Antibody Fv design against an LprI-domain protein from Hypericibacter adhaerens

A helical surface that mixes aromatic, small aliphatic and charged side chains poses a chemical problem: a binder must cover the greasy patches without stranding the charges beside them. The target here, a lysozyme inhibitor LprI N-terminal domain-containing protein from Hypericibacter adhaerens, presents such a surface. Every structure and every effect on binding reported here is a computational prediction, not an experimental measurement.

Target sequence: MLAAVLAGATFARAEAGSSERDQQYAAWRDTYYGANVIEYCGLVSEEVKDGFRRKVRFLRAWSELPPAIEWRIRVWAAVRADYQYLDHSLGGHRIWCESDGLTAVRSFLAFRERELAKEAGE

Starting Fv: VH: EVQLVESGGGVVQPGGSLRLSCAASGFTLSGQFMHWVRQAPGKGLEWVSVILALGSYKYYADSVKGRFSISRDDSKNSLYLQMNSLRTEDTALYYCAKDTYWRVDSNGRLLFAIDVWGQGTTVTVSS VL: QSVLTQPPSASGTPGQRVTISCSGSSSNFEGYYINWYQQLPGTAPKLLIYSNNKRPSGVPDRFSGSKSGTSASLAISGLQSEDEADYYCAAFENNVLIVFGGGTKLTVL

Here is the predicted structure of the unmutated complex.
Amino acid sequence: MLAAVLAGATFARAEAGSSERDQQYAAWRDTYYGANVIEYCGLVSEEVKDGFRRKVRFLRAWSELPPAIEWRIRVWAAVRADYQYLDHSLGGHRIWCESDGLTAVRSFLAFRERELAKEAGE
Amino acid sequence: EVQLVESGGGVVQPGGSLRLSCAASGFTLSGQFMHWVRQAPGKGLEWVSVILALGSYKYYADSVKGRFSISRDDSKNSLYLQMNSLRTEDTALYYCAKDTYWRVDSNGRLLFAIDVWGQGTTVTVSS
Amino acid sequence: QSVLTQPPSASGTPGQRVTISCSGSSSNFEGYYINWYQQLPGTAPKLLIYSNNKRPSGVPDRFSGSKSGTSASLAISGLQSEDEADYYCAAFENNVLIVFGGGTKLTVL
Repeated sequence: MLAAVLAGATFARAEAGSSERDQQYAAWRDTYYGANVIEYCGLVSEEVKDGFRRKVRFLRAWSELPPAIEWRIRVWAAVRADYQYLDHSLGGHRIWCESDGLTAVRSFLAFRERELAKEAGE
Repeated sequence: EVQLVESGGGVVQPGGSLRLSCAASGFTLSGQFMHWVRQAPGKGLEWVSVILALGSYKYYADSVKGRFSISRDDSKNSLYLQMNSLRTEDTALYYCAKDTYWRVDSNGRLLFAIDVWGQGTTVTVSS
Repeated sequence: QSVLTQPPSASGTPGQRVTISCSGSSSNFEGYYINWYQQLPGTAPKLLIYSNNKRPSGVPDRFSGSKSGTSASLAISGLQSEDEADYYCAAFENNVLIVFGGGTKLTVL
């Protein structure tokens, strides 16, 4: 137990603690990346913006990342959106918008709907 | 042949403004990450600013944030640095530079690797 | 002030191997990609090493980079008189997009 915990816990606990931190980072990255893709694809709406703002508010309460780390993730999301946009030649932007763009729209709208339902059922 | 040529340096008093230009040749500026890096006399390198490939995102060192503005004109294949509210500590040789190796790796880490540099243009801020 | 620390100077004789260190003051140093630049007197910097240990086309294989823990190293084997230059490490850093080390002046004796 103890020896296996120390050896496996070094890798497994680092991965487990890293896994929760990785989930928090991924949620932040996906949120900012999705917002950037929606902007490039012209998929912005008031409901989508509301969903995005609600998601950021939730992430801040849930993860409480230091401002320097959140800033780094925002830079990452900007670079990723530029990279993905440039990787799609003329015409390929439509496919990207219909995949990553619509995924982001659905994610923000679903999050918004879930929060509105909670508010209604207090 | 890939080249970057800076211009627009000069002598200016504190509080003044100056606009640097960087003409690119041998490659298309559009789609490239472009940087400004400076070097004070007898000192080391200091990163100043970057404009990302699509031009929508710009980042600045804290020492120049709010005073300097990076921009580009892809139709003229040129990069610019507008410098306002200049201070004596802004005195330096200013390099225009290109980043060929920018990417996001599979672990989500950023790689910025400036590889092509101009010869620089000198800015002197003195009273 | 640089968050990447380099010795201010280094020296070696022709044919020898010299190493130049770069250490981070940030707890996040292990997650950074380290680049190395050579600046010959009176010239613009030149990229020698990117992504810790990769060489751009045209850089001799006697230049090599490594990174371990909170330290990175540039190694120059078969030292030549034309290697006399200033050498800078650089990284992407929290709250600062790109940071350079203070530089190391290499003298070839």

Residues are numbered sequentially along each chain. Each step is compared with the working design, the best so far.

Step 1. Heavy-chain Phe33Leu + Tyr59Trp and light-chain Phe92Tyr enter the starting Fv, which has no reliable docked position and so no assignable contacts. The calculation disfavors the variant. Its placement is also uncertain, so contacts offer no explanation.

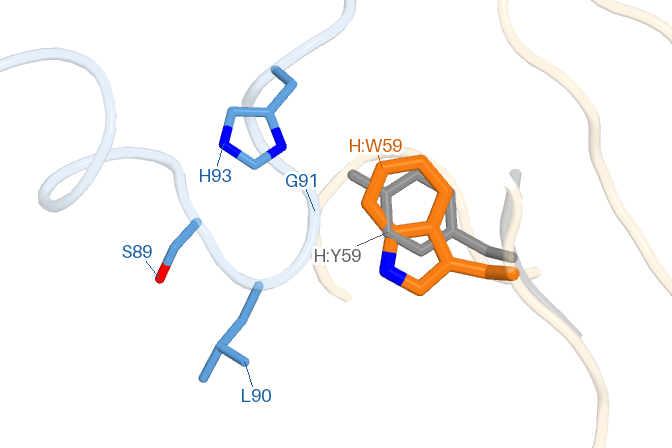
Heavy-chain Tyr59Trp near target Ser89, Leu90, Gly91 and His93, with the old binder overlaid on the new pose (old side chain gray, new orange, target residues blue). Throughout, dashed lines are the polar contacts of just the one model drawn; some don't hold up in repeat predictions, and the text doesn't count them.

Step 2. Heavy-chain Ser56Tyr + Tyr57His and light-chain Asn95Val also replace residues without defined contacts. The variant is strongly favored and becomes the working design. It docks convincingly: Tyr56 lies against target Glu39 and Tyr40, His57 hydrogen-bonds to target Asn36 and touches Ala78, and Val95 grazes target Trp71. The heavy-chain rings plausibly suit this partly polar patch, though no substitution is isolated.

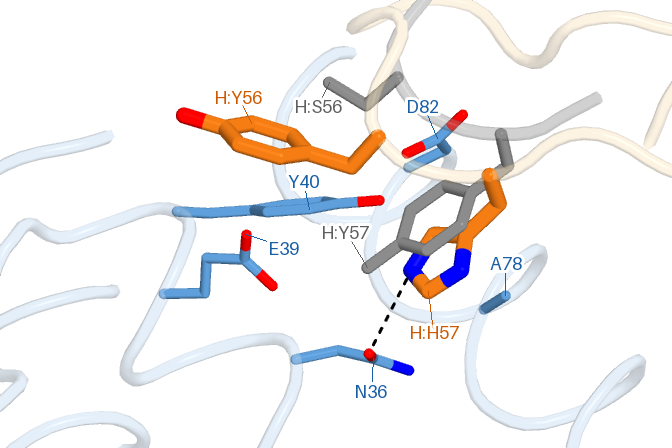
Heavy-chain Ser56Tyr + Tyr57His with target Asn36, Glu39, Tyr40, Ala78 and Asp82.

Step 3. Heavy-chain Leu54Asn + Tyr56Phe accompany light-chain Asn28Ile. Leu54 contacts target Tyr40 and Tyr85, Tyr56 contacts target Glu39 and Tyr40, and Asn28 has no lasting partner. A much weaker binder is expected. Docking becomes unreliable, perhaps because an amide serves the target's rings poorly or because Tyr56 needs its hydroxyl.

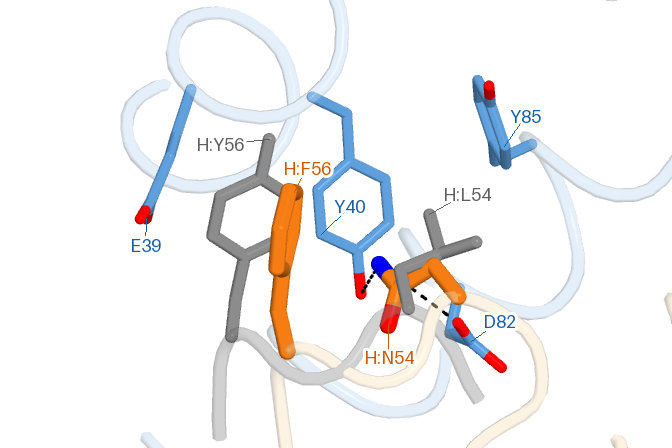
Heavy-chain Leu54Asn + Tyr56Phe with target Glu39, Tyr40, Asp82 and Tyr85.

Step 4. Heavy-chain Leu54Phe + Phe112Pro and light-chain Leu97Thr alter residues touching target Tyr40 and Tyr85, Val79, and Trp71 and Val75, respectively. The calculation strongly disfavors them. No dependable pose remains. Several hydrophobic contacts change together, and proline may also distort CDR-H3.

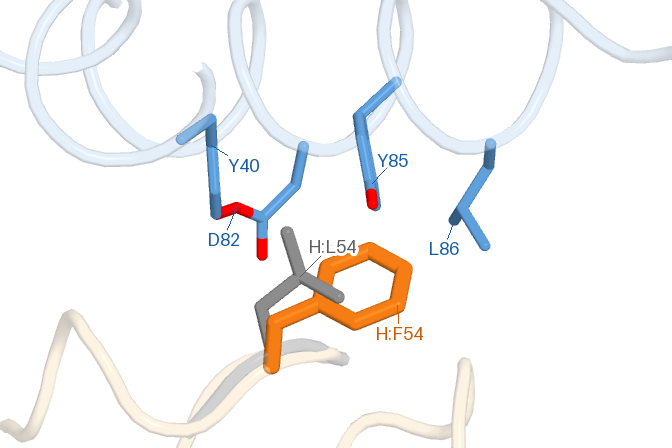
Heavy-chain Leu54Phe with target Tyr40, Asp82, Tyr85 and Leu86.

Step 5. Heavy-chain Leu54Lys alone changes the residue against target Tyr40 and Tyr85. This is expected to be a much weaker binder. In a shifted pose, lysine still reaches both rings and its backbone hydrogen-bonds to target Asp82, while heavy-chain Ala53 meets target Leu86. The contacts do not explain the loss, but leucine's compact, uncharged shape probably fits better.

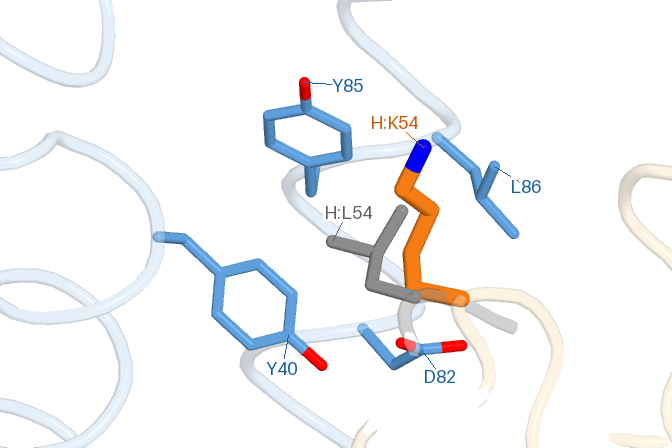
Heavy-chain Leu54Lys with target Tyr40, Asp82, Tyr85 and Leu86.

Step 6. Heavy-chain Leu52Phe enlarges a residue resting on target Ala78 and Val79. It is heavily disfavored by the calculation. The ring keeps both partners and adds target Asp82, but the Fv moves: heavy-chain Phe33 loses target Val79, while light-chain Val95 and Val96 gain contacts around target Trp71, Arg72 and Val75. The extra bulk may force a poorer overall fit.

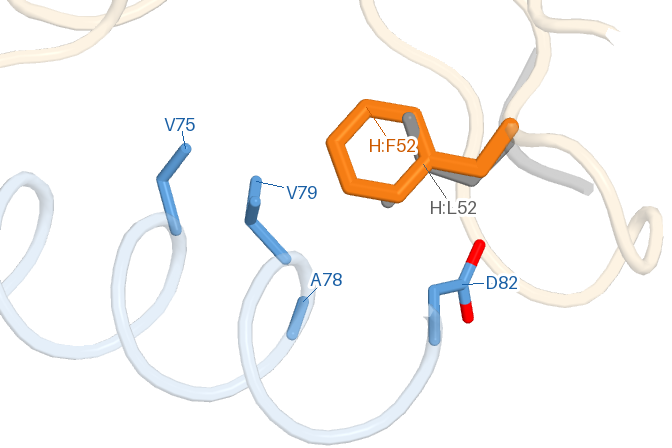
Heavy-chain Leu52Phe with target Val75, Ala78, Val79 and Asp82.

Step 7. Heavy-chain Ala53Val adds branching where the backbone hydrogen-bonds to target Asp82. Predicted binding is far weaker. The Fv can no longer be placed reliably, suggesting that this close backbone approach leaves little room for a side chain.

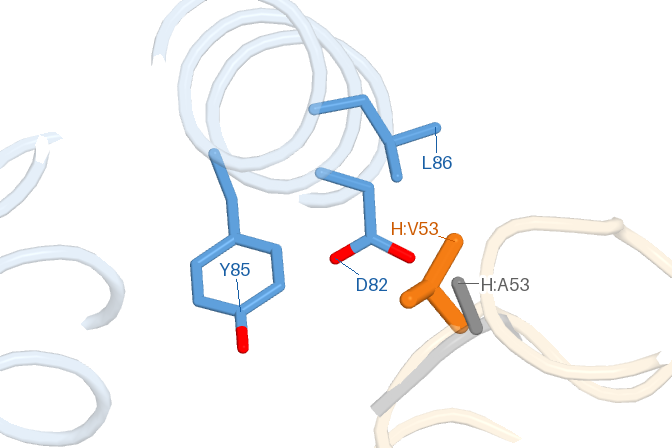
Heavy-chain Ala53Val with target Asp82, Tyr85 and Leu86.

Step 8. Heavy-chain Gly108Asp replaces a residue that only brushes target Trp76. The calculation favors it, and it joins the working design. Asp108 forms a salt bridge with target Arg29, and the pose adjusts, bringing heavy-chain Ala53 against target Asp82 and light-chain Phe92 against target Trp71. Charge pairing likely contributes to the gain.

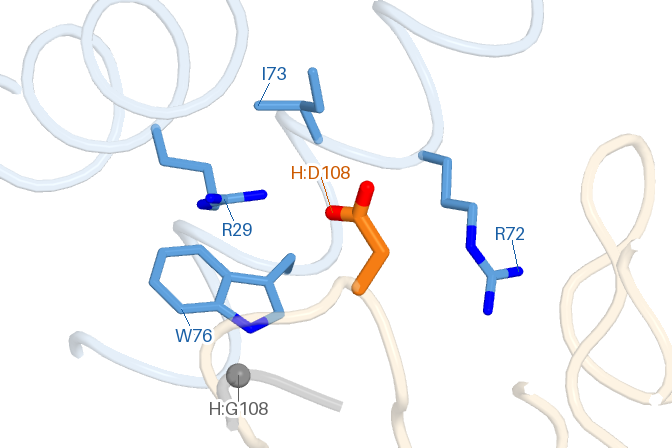
Heavy-chain Gly108Asp with target Arg29, Arg72, Ile73 and Trp76, the old binder overlaid on the new pose.

Step 9. In heavy-chain Gly31Thr + Leu52Asn + Ser106Gly, the old residues respectively skim target Leu86, contact target Ala78 and have no stable partner. The set is strongly disfavored. Asn52 hydrogen-bonds to target Tyr40 and Asp82, while positions 31 and 106 gain nothing. The Fv shifts toward target Leu86, and heavy-chain Ala53 loses its backbone bond to Asp82. The new polar contacts may be a poor trade for that bond and leucine's packing.

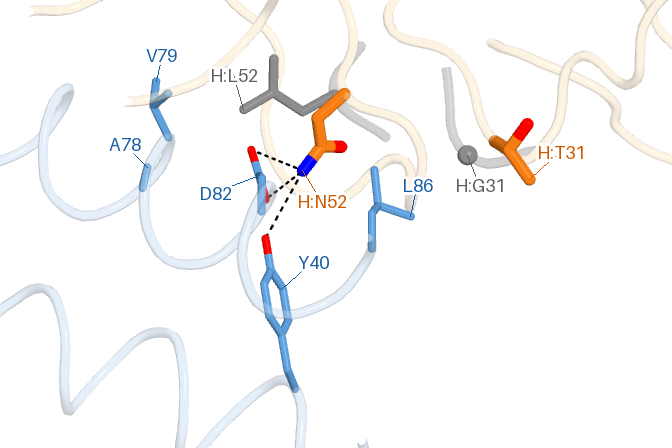
Heavy-chain Gly31Thr + Leu52Asn with target Tyr40, Ala78, Val79, Asp82 and Leu86.

Step 10. Heavy-chain Ala53His comes with light-chain Asn94Leu + Leu97Ile. Ala53 bonds to target Asp82, Asn94 hydrogen-bonds to target Arg72, and Leu97 touches target Val75. A far weaker binder is expected. The pose becomes uncertain. Crowding at position 53 would fit step 7, but leucine also cannot reproduce Asn94's side-chain hydrogen bonding.

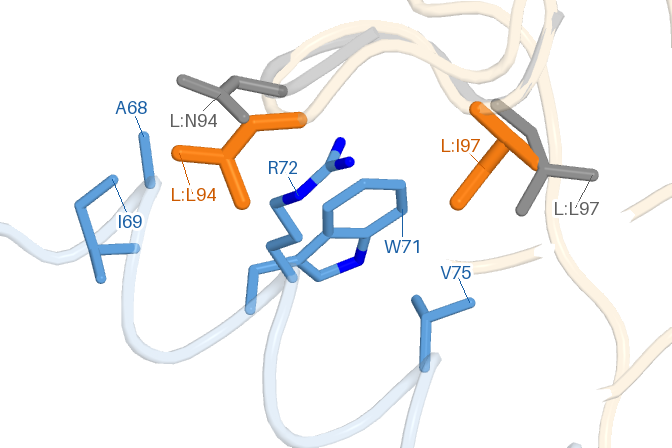
Light-chain Asn94Leu + Leu97Ile with target Trp71, Arg72 and Val75, the variant overlaid on the earlier pose.

Step 11. Heavy-chain Leu54Trp + Leu110Tyr are combined with light-chain Val95Ile. Leu54 contacts target Tyr40, Asp82 and Tyr85; Leu110 covers target Val75, Trp76 and Val79; Val95 grazes target Ala68 and Trp71. The calculation disfavors this by a wide margin. No credible pose emerges. Trp54 is a suspect, since every replacement of Leu54 has accompanied a large predicted loss.

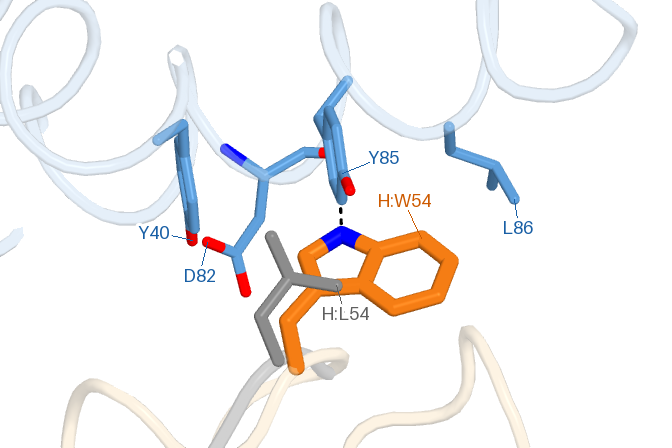
Heavy-chain Leu54Trp with target Tyr40, Asp82, Tyr85 and Leu86.

Step 12. Heavy-chain Gly31Met + Val104Glu + Ser106Asp replace a glycine skimming target Leu86, a valine against target Trp76, Val79 and Arg80, and a serine without steady contacts. The result is expected to bind much more weakly. Met31 reaches Leu86, but neither acid finds a partner. As the pose moves, heavy-chain His57 loses a hydrogen bond to target Tyr40, and heavy-chain Trp102 leaves Val79. Trading hydrophobic contact for unpaired charge is a plausible cost.

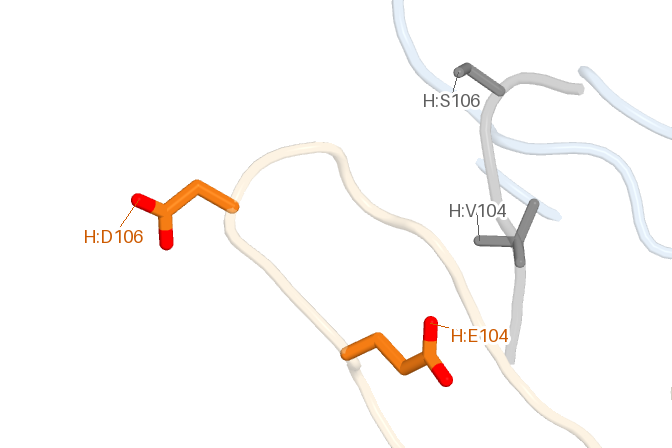
Heavy-chain Val104Glu + Ser106Asp, the old binder overlaid on the new pose, with no target residue near enough to draw.

Step 13. Heavy-chain Phe33Asn + Tyr101Val + Leu110Phe come next. Phe33 touches target Val79, Tyr101 has no consistent partner, and Leu110 covers target Val75, Trp76 and Val79. The combination is favored and carried forward. Asn33 makes no steady contact, Val101 meets target Tyr83, and Phe110 spans target Trp76, Val79, Arg80 and Tyr83. In the shifted pose, light-chain Val95 settles onto target Val75, Trp76 and Val79, while heavy-chain Trp102 loses contacts. A phenyl ring may suit this broad patch, though credit cannot be divided.

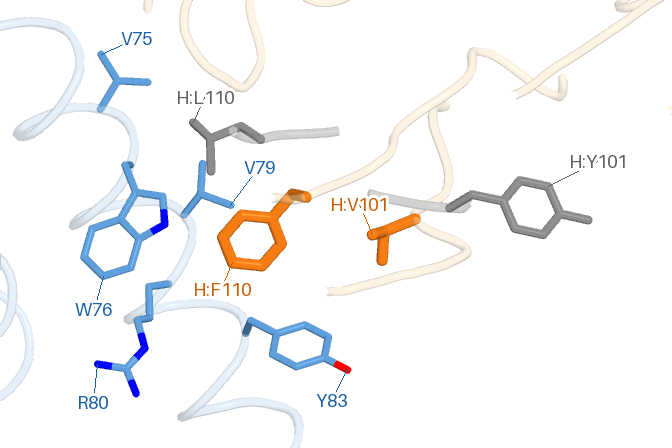
Heavy-chain Tyr101Val + Leu110Phe with target Val75, Trp76, Val79, Arg80 and Tyr83.

Step 14. Heavy-chain Val101Tyr is paired with light-chain Glu30Gly + Leu97Phe. Val101 touches target Tyr83, Glu30 has no stable partner, and Leu97 brushes target Trp71 and Val75. Predicted binding is essentially unchanged, and the working design stays. Tyr101 keeps Tyr83, Gly30 remains unengaged and Phe97 meets Trp71, while light-chain Val96 loses target Val79. These positions may be tolerant, or the effects may cancel.

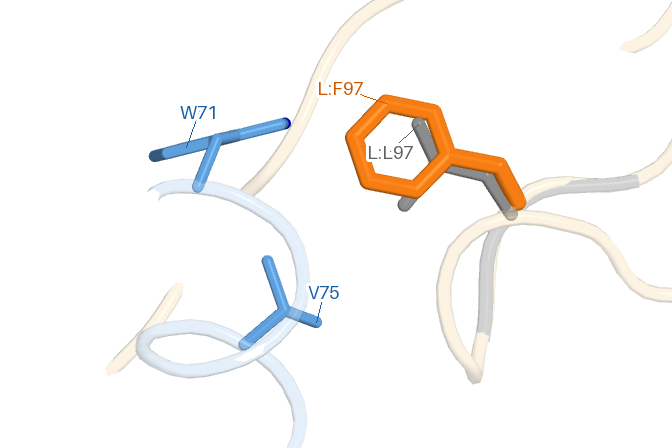
Light-chain Leu97Phe with target Trp71 and Val75, the old binder overlaid on the new pose.

Step 15. Heavy-chain Leu52Asn + Tyr56Val + Tyr59Phe alter residues contacting target Ala78 and Val79, Glu39 and Tyr40, and Trp71 and Val75, respectively. The calculation strongly disfavors the variant. Docking is unreliable, possibly because CDR-H2 gives up nonpolar surface and hydroxyl groups together.

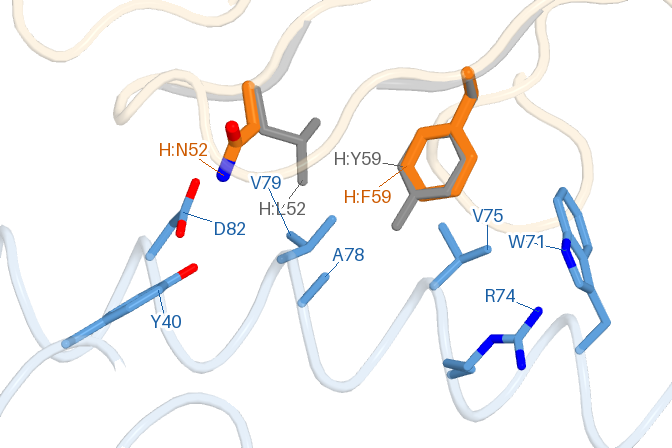
Heavy-chain Leu52Asn + Tyr59Phe with target Tyr40, Trp71, Val75, Ala78 and Val79, the variant overlaid on the earlier pose.

The best design comes from step 13 and carries the substitutions of steps 2, 8 and 13. It has a confidently modelled interface and is expected to be a much stronger binder than the starting Fv.

Final Fv: VH: EVQLVESGGGVVQPGGSLRLSCAASGFTLSGQNMHWVRQAPGKGLEWVSVILALGYHKYYADSVKGRFSISRDDSKNSLYLQMNSLRTEDTALYYCAKDTVWRVDSNDRFLFAIDVWGQGTTVTVSS VL: QSVLTQPPSASGTPGQRVTISCSGSSSNFEGYYINWYQQLPGTAPKLLIYSNNKRPSGVPDRFSGSKSGTSASLAISGLQSEDEADYYCAAFENVVLIVFGGGTKLTVL

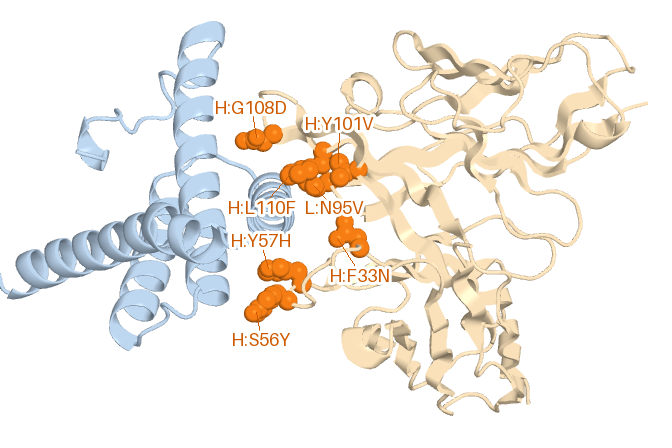
The final complex, with the target pale blue, the binder pale orange and side chains that differ from the start as orange spheres.

The predictions favor a closely fitted heavy-chain CDR-H2: leucine at 52 over target Ala78 and Val79, a small alanine at 53 whose backbone bonds to target Asp82, and leucine at 54 against target Tyr40, Tyr85 and Leu86. Polar aromatics complete the loop, with heavy-chain Tyr56 and His57 facing target Asn36, Glu39 and Tyr40, and heavy-chain Tyr59 facing target Trp71 and Val75.

Around target Trp76, Val79 and Tyr83, the favored design supplies hydrophobic cover from heavy-chain Val101, Phe110 and Phe112 and light-chain Val95 and Val96, although these are not tested singly. Target arginines take polar partners: light-chain Asn94 bonds to Arg72, and an acid at heavy-chain 108 pairs with Arg80 in the final model, having earlier paired with Arg29.

The calculations argue against extra bulk at heavy-chain 52 or 53, against replacing heavy-chain Leu54 and, less conclusively, against asparagine at heavy-chain 52 or acids at heavy-chain 104 and 106.